The starting design is a 69-residue minibinder that lays two helices across strands and loops of its target, the pyrimidine/purine nucleoside phosphorylase from Synergistales.

Target sequence: MSEFINSVDVKVKVNIYCDGKVQSRTLRYPDGKTQTLGVYLPGEFEFHSDGPEKVVMTAGAVEVLFPGDKGWRLVETGGCYDVPANTVFKVRCSEISEYICDFL

Starting binder: SPDELLTDAEVQAEIVVLHKPAWAHAKTGGESEADDRQHRENSRRLTRLLAIRSRRERLRAAGLKPPNQ

Co-folded model of the target and the binder:
Amino acid sequence: MSEFINSVDVKVKVNIYCDGKVQSRTLRYPDGKTQTLGVYLPGEFEFHSDGPEKVVMTAGAVEVLFPGDKGWRLVETGGCYDVPANTVFKVRCSEISEYICDFL
Amino acid sequence: SPDELLTDAEVQAEIVVLHKPAWAHAKTGGESEADDRQHRENSRRLTRLLAIRSRRERLRAAGLKPPNQ
Repeated sequence: MSEFINSVDVKVKVNIYCDGKVQSRTLRYPDGKTQTLGVYLPGEFEFHSDGPEKVVMTAGAVEVLFPGDKGWRLVETGGCYDVPANTVFKVRCSEISEYICDFL
Repeated sequence: SPDELLTDAEVQAEIVVLHKPAWAHAKTGGESEADDRQHRENSRRLTRLLAIRSRRERLRAAGLKPPNQ
């Protein structure tokens, strides 16, 4: 993964979720596509997706739990997880972790 | 907090109501300061409701007294 992303708009307003424990910054590409670069502080979180997403871990690690899963799945740095549309899922981590989220 | 007085069903119903606008706002941002203030308040309440649900689930799994019904 490149250390720098070039030629993008960076939205000045930060996105804050989960009472401050999850934070992200929105990037907008010239073609209008957006993604977020984010941070999970230690904790357990629940989200409800709208459209499908792909999340790549860039630092630390998380565990994820989707409907029907028997147990939490570990996603380490360099790994990814896909989020189906309109899905309630959980994310937990014990260390500060970083991600990139693409909205598909 | 007053949310502790809600039944399990009421807690879950509020979680469902709050999930969609919270996630949508987080992805695209609000249109005004009033929208942002509402989002922060909703996010705080959603976090509290999820914690309440989780605590009640843990108590039930441990065989302790039932939460509000």

On the binder's first helix, His19 and Trp23 sit against the target strand around His48. The second helix runs past target Lys13, Ile16 and Asp19 and reaches Glu46. All structures and binding outcomes here come from computation, with no experiment behind them. Each round makes one mutation in the parent, the best binder so far.

Q: Binder Thr28, on the first helix, hydrogen-bonds through its backbone to target Lys11. What does p.Thr28Ser do?

A: Predicted binding is improved, and the variant becomes the parent. Ser28 gives up that bond and only grazes target Thr26. These contacts do not explain the gain, though losing the branched side chain may let the helix end settle differently.

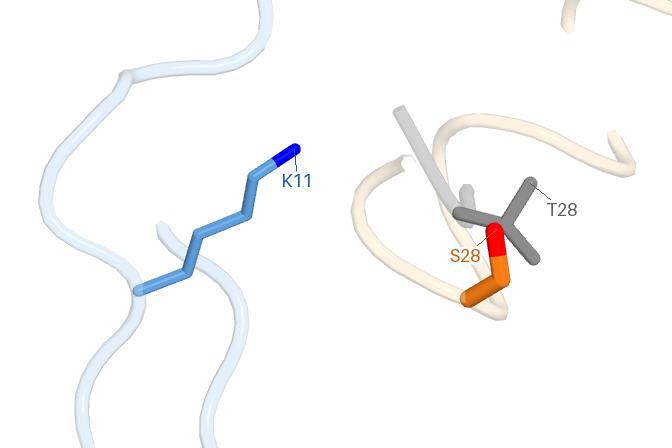
The p.Thr28Ser site with target Lys11, showing the old side chain in gray, the new one in orange and the target in blue. Each close-up shows one of several predicted models, with close polar atoms joined by dashes; only those that persist from model to model count as bonds in the text.

Q: Binder Lys20, on the first helix, lightly brushes target His48 and Asp50. How does p.Lys20Tyr fare?

A: It is predicted to be very damaging, and the binder can no longer be placed reliably. A positive charge near the acidic Asp50 may matter more than the light contact suggests.

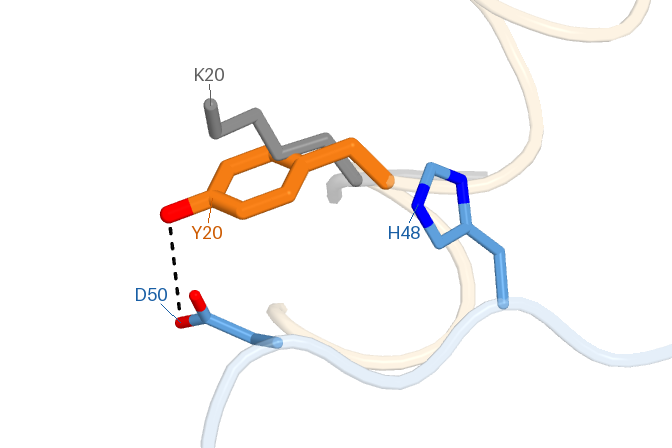
The p.Lys20Tyr site with target His48 and Asp50.

Q: Binder Leu50, on the second helix, rests against target Glu46. What follows from p.Leu50Pro?

A: Predicted binding is reduced. Pro50 makes no lasting contact, and binder His19 loses its hold on Glu46, although binder Thr47 gains contact with target Asp19. Proline lacks a backbone amide hydrogen and probably distorts the helix.

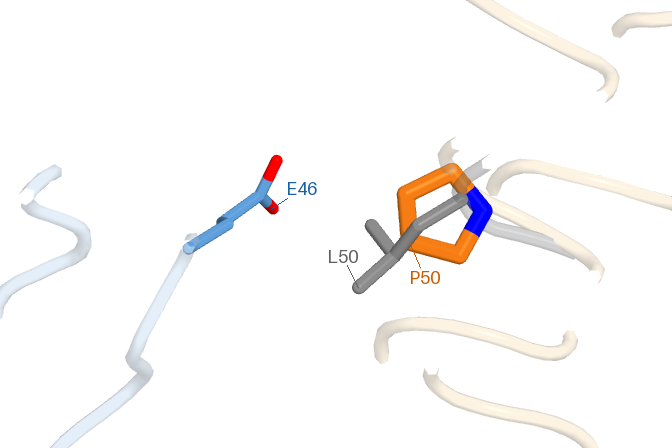
The p.Leu50Pro site with target Glu46.

Q: Binder Ile15, on the first helix, just reaches target Glu46. What is the effect of p.Ile15His?

A: The predicted loss is large, with no dependable bound arrangement. Isoleucine's slight contact cannot account for this, but its hydrophobic side chain may support the binder's own fold.

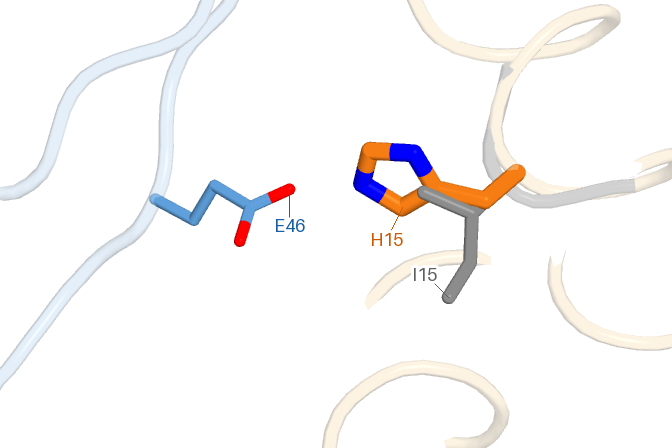
The p.Ile15His variant laid onto the parent's pose, with target Glu46.

Q: Binder His19 hydrogen-bonds to target Glu46 and lies against Glu46, Phe47 and His48. How does p.His19Phe compare?

A: It is expected to enhance affinity and is carried forward. Phe19 lies against target Glu46, His48 and Val88. Elsewhere, binder Arg40 gains contact with target Ile16, while binder Glu33 loses a salt bridge to target Lys13. A nonpolar ring covering the strand seems to be worth more than the hydrogen bond.

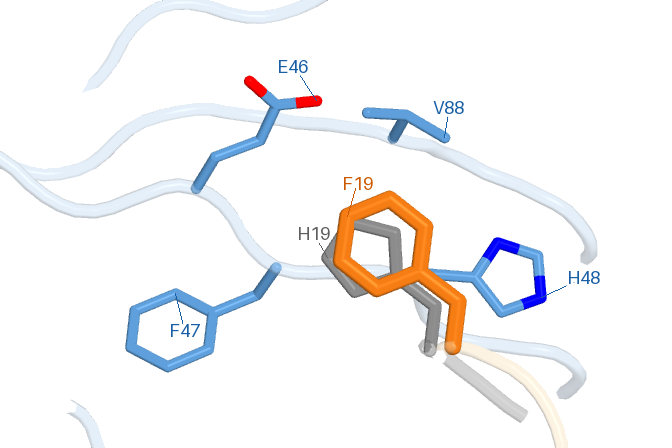
The p.His19Phe site with target Glu46, Phe47, His48 and Val88.

Q: Binder Thr47, on the second helix, nestles against target Cys18 and Asp19 and hydrogen-bonds to the Cys18 backbone. What happens with p.Thr47Ala?

A: Predicted binding is sharply reduced, and the binder's position becomes uncertain. Alanine has no hydroxyl and less bulk, so the helix probably loses its anchor on this target loop.

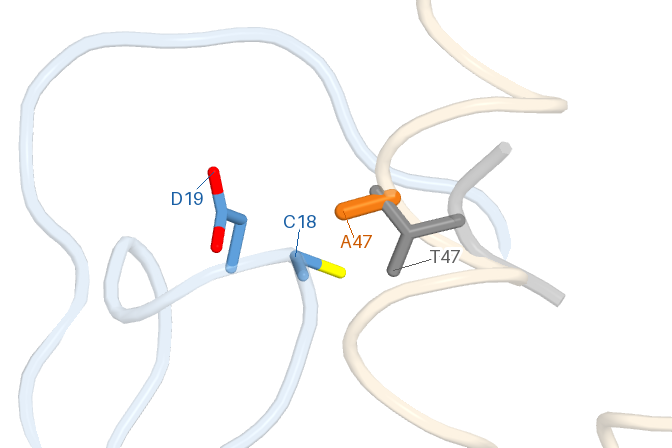
The p.Thr47Ala site with target Cys18 and Asp19.

Q: Binder Arg53, on the second helix, forms a salt bridge with target Glu46. What does p.Arg53Leu bring?

A: It brings a large predicted loss, and no convincing complex emerges. Leucine suits a helix but is short and uncharged, which points to the missing salt bridge as the cause.

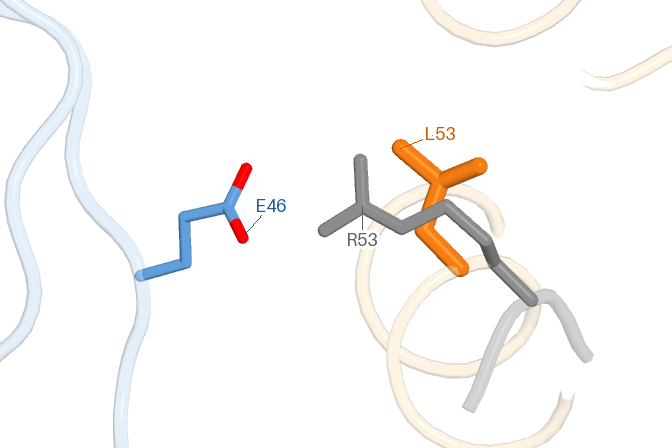
The p.Arg53Leu site with target Glu46.

Q: Binder Ala26, on the first helix, touches target Phe103. How does p.Ala26Phe turn out?

A: It is expected to reduce affinity greatly, and the binding mode is left unresolved. A methyl group already reaches the target here, so a phenyl ring probably has no room.

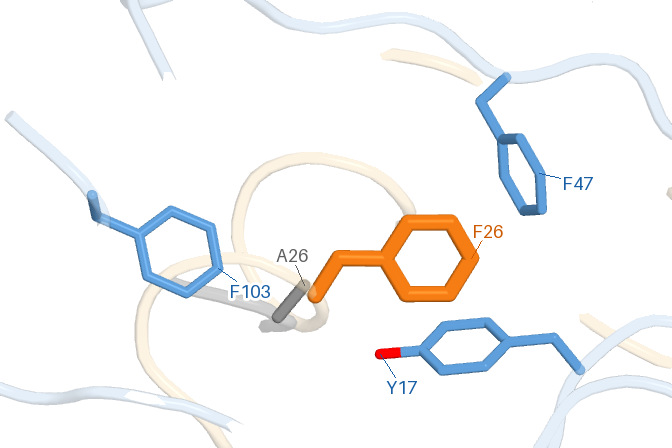
The p.Ala26Phe variant laid onto the parent's pose, with target Tyr17, Phe47 and Phe103.

Q: Binder Pro21 lies within the first helix and has no consistent contact with the target. What comes of p.Pro21Ala?

A: The mutation is predicted to be advantageous and joins Ser28 and Phe19 in the parent. Ala21 has no regular partner either. However, binder Trp23 now reaches target Phe103 and binder Thr47 bonds to the target Asp19 backbone, while contacts with target Val88 and Cys18 lapse. Replacing proline likely makes the helix more regular, adjusting how its neighbors meet the target.

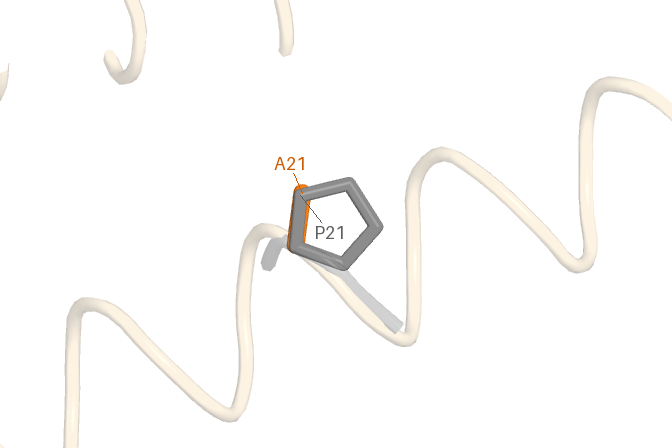
The p.Pro21Ala site, with no target residue near enough to draw.

Q: Binder Leu50 now only skims target Glu46. What is the result of p.Leu50Tyr?

A: Predicted binding is greatly reduced, with no trustworthy placement of the binder. The ring may crowd the interface or the binder's other helix. Since proline also fared poorly, leucine may offer a useful combination of moderate size and helix compatibility.

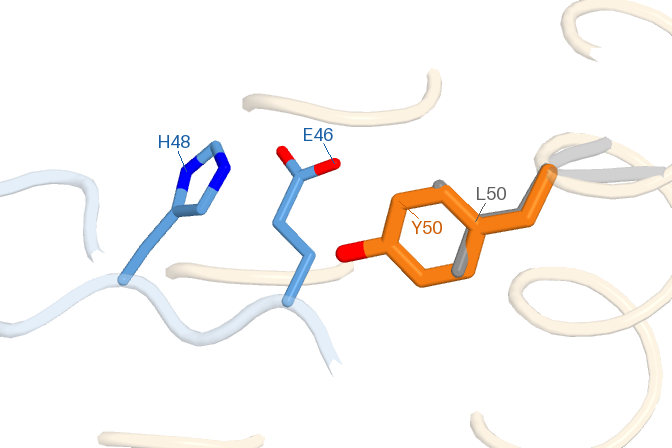
The p.Leu50Tyr variant laid onto the parent's pose, with target Glu46 and His48.

Q: Binder Asp36, on the second helix, forms a salt bridge with target Lys11 and leans on Lys13. How does p.Asp36Glu fare?

A: The result is a predicted loss, although Glu36 keeps both interactions. Binder His25 gains a hydrogen bond to target Asn15, but binder Ala26, Gly29 and Arg40 part from target Phe103, Lys11 and Lys13, respectively. The longer side chain may shift the binder, though its own contacts give no clear reason.

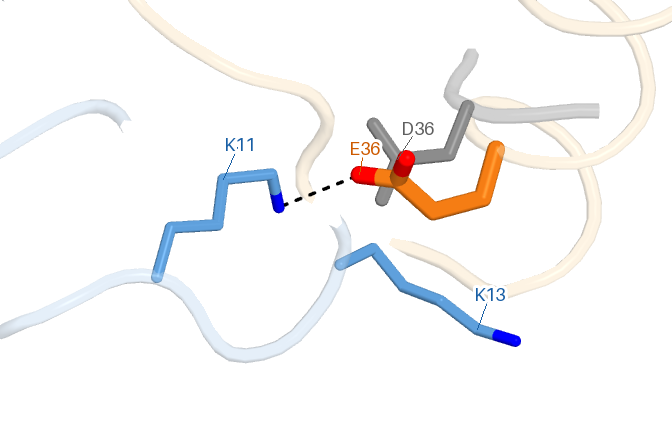
The p.Asp36Glu site with target Lys11 and Lys13.

Q: In the current parent, binder Lys20 forms a salt bridge with target Asp50. What does p.Lys20Gly do?

A: It is predicted to be severely damaging, and no reliable pose remains. Glycine can loosen a helix, but it shares with tyrosine the loss of positive charge, a plausible common cause.

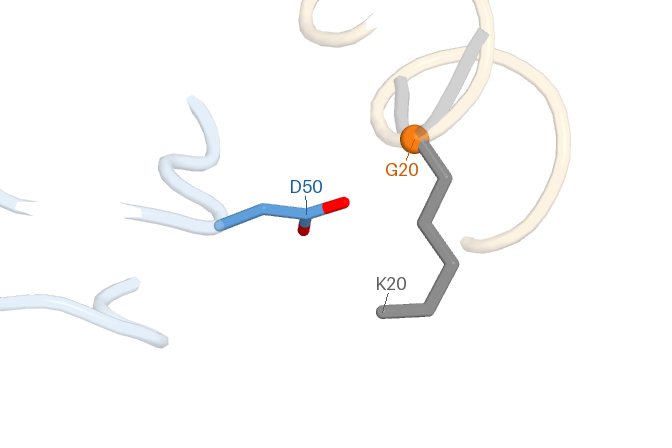
The p.Lys20Gly variant laid onto the parent's pose, with target Asp50.

Q: Binder Ile15 now makes glancing contact with target His48. What happens with p.Ile15Lys?

A: Predicted binding is much reduced, and the modelled complex is uncertain. Both polar replacements have fared badly, which suggests a hydrophobic, structural role that the target contacts do not reveal.

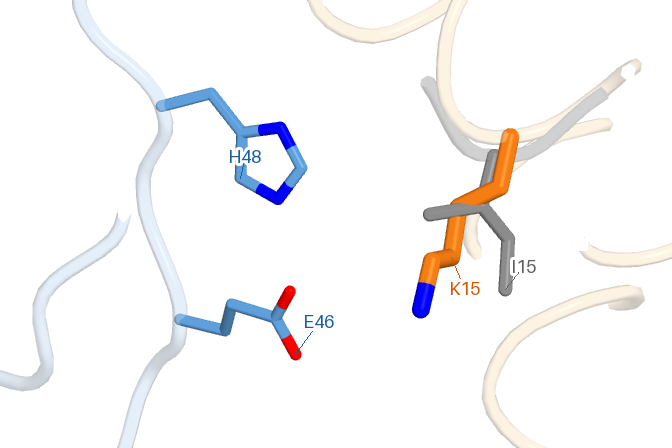
The p.Ile15Lys variant laid onto the parent's pose, with target Glu46 and His48.

Q: Binder Arg53 still pairs with target Glu46. What follows from p.Arg53Met?

A: A large predicted loss follows, again without a well-defined complex. Methionine is longer and more flexible than leucine but equally uncharged, strengthening the inference that the salt bridge matters.

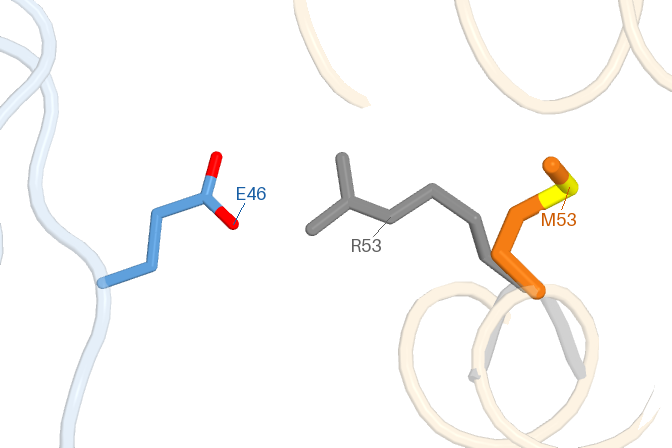
The p.Arg53Met site with target Glu46.

Q: Binder His39, on the second helix, hydrogen-bonds to the backbone of target Ile16 and sits against Tyr17. What is the effect of p.His39Ser?

A: Predicted binding is essentially unchanged, and the parent stays. Ser39 has no persistent target contact. Histidine's interactions may contribute little, or may be offset by a new bond from the binder Ala26 backbone to target Thr26.

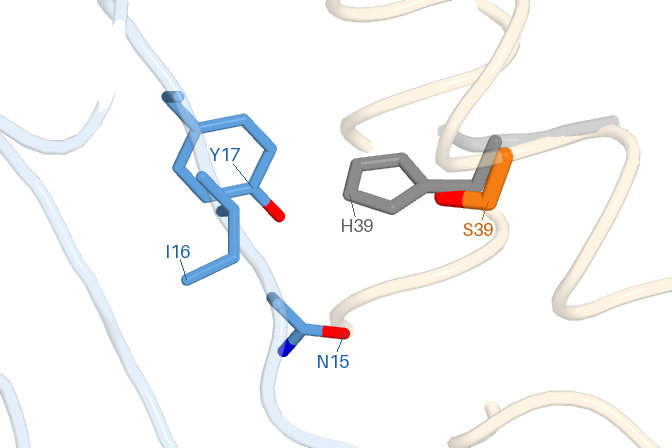
The p.His39Ser site with target Asn15, Ile16 and Tyr17.

Q: Binder Asp36 pairs with target Lys11 and touches Lys13. How does p.Asp36Tyr compare?

A: It is predicted to be tolerated, with no real gain, and is not kept. Tyr36 lies along Lys13 without the salt bridge, so the charge appears dispensable. Many of the surrounding shifts match those seen with glutamate, so they do not explain why the outcomes differ.

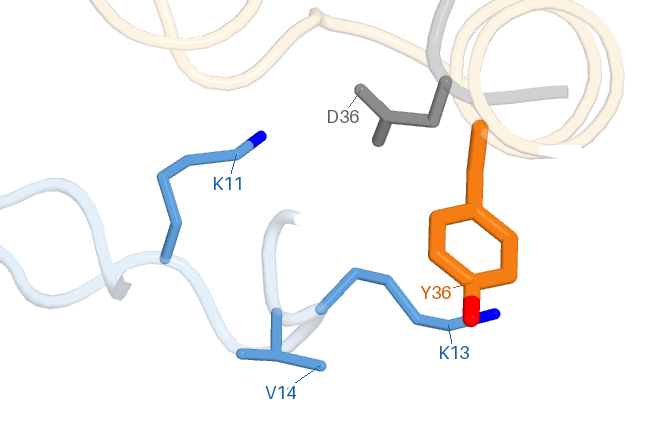
The p.Asp36Tyr site with target Lys11, Lys13 and Val14.

Q: Binder Trp23 presses against target Ser49, Asp50, Gly51 and Phe103 and hydrogen-bonds to Glu53. What does p.Trp23His do?

A: It is expected to reduce affinity substantially. His23 keeps the Glu53 bond and adds one to the Asp50 backbone, but no longer reaches Gly51 or Phe103. Binder Ala26 and Arg40 also lose packing. The broad indole surface seems to supply something that hydrogen bonds cannot replace.

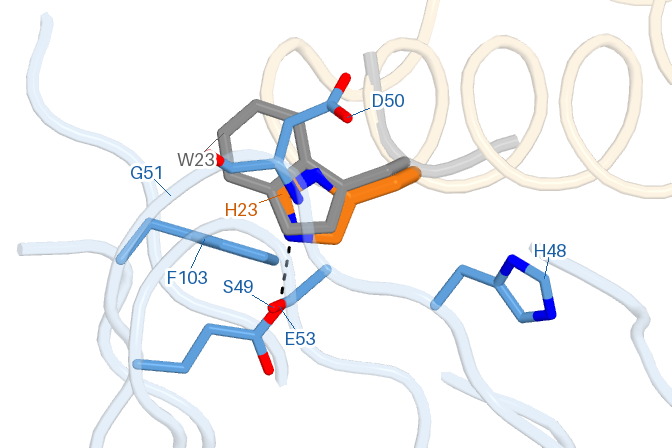
The p.Trp23His site with target His48, Ser49, Asp50, Gly51, Glu53 and Phe103.

Q: The parent's His39 still engages target Tyr17 and the Ile16 backbone. What comes of p.His39Asp?

A: Predicted binding stays about level, so histidine remains. Asp39 only brushes target Asn15, and binder Ala26 again trades target Phe103 for a backbone bond to Thr26. As with serine, the imidazole ring appears optional.

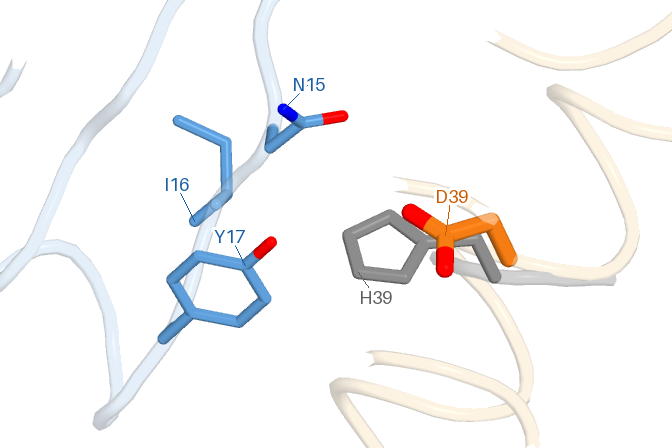
The p.His39Asp site with target Asn15, Ile16 and Tyr17.

Q: Binder Ser43, on the second helix, hydrogen-bonds to the backbone of target Ile16. How does p.Ser43Glu turn out?

A: There is no clear predicted gain or loss, and the parent is retained. Glu43 rests on target Tyr17 instead, and binder Thr47 loses its bond to the target Asp19 backbone. The new packing may balance the lost hydrogen bonds.

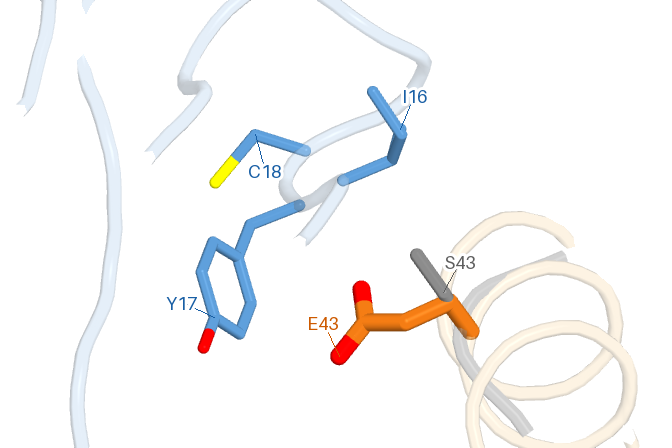
The p.Ser43Glu site with target Ile16, Tyr17 and Cys18.

The best design overall is p.His19Phe + p.Pro21Ala + p.Thr28Ser. Its predicted binding is greatly improved over the start, and its interface is modelled with confidence.

Final binder: SPDELLTDAEVQAEIVVLFKAAWAHAKSGGESEADDRQHRENSRRLTRLLAIRSRRERLRAAGLKPPNQ

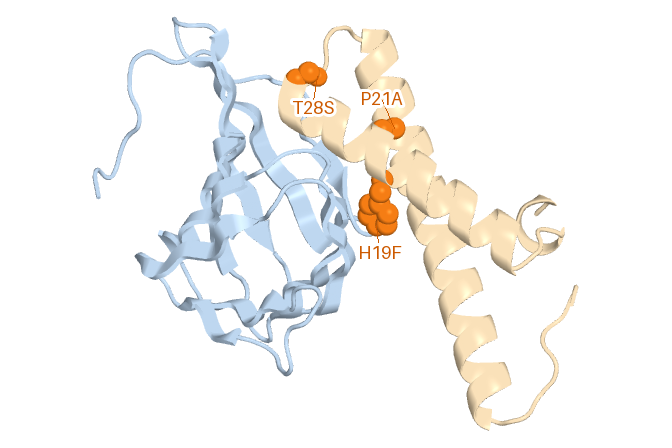
The whole final complex, with the target in pale blue, the binder in pale orange and the side chains that differ from the start as orange spheres.

The predictions favor a binder whose first helix presents aromatic surface: phenylalanine at 19 over target Glu46 and His48, and tryptophan at 23 spanning target Ser49 to Gly51 and Phe103 while bonding to Glu53. They also favor positive charges facing the target's acids, with binder Lys20 at target Asp50 and binder Arg53 at target Glu46. Binder position 47 prefers threonine to alanine against the target's Cys18 and Asp19 loop, and position 26 appears to need a small side chain.

Around these contacts, the predictions favor alanine over proline at binder position 21, serine over threonine at 28, and the aliphatic Ile15 and Leu50. Binder positions 39 and 43 accept the replacements tried, while 36 accepts tyrosine but fares worse with glutamate. The changes to avoid in the binder are proline within the helices, bulky rings at 26 or 50, polar residues at 15, a smaller ring at 23, alanine at 47, and loss of the positive charge at 20 or 53.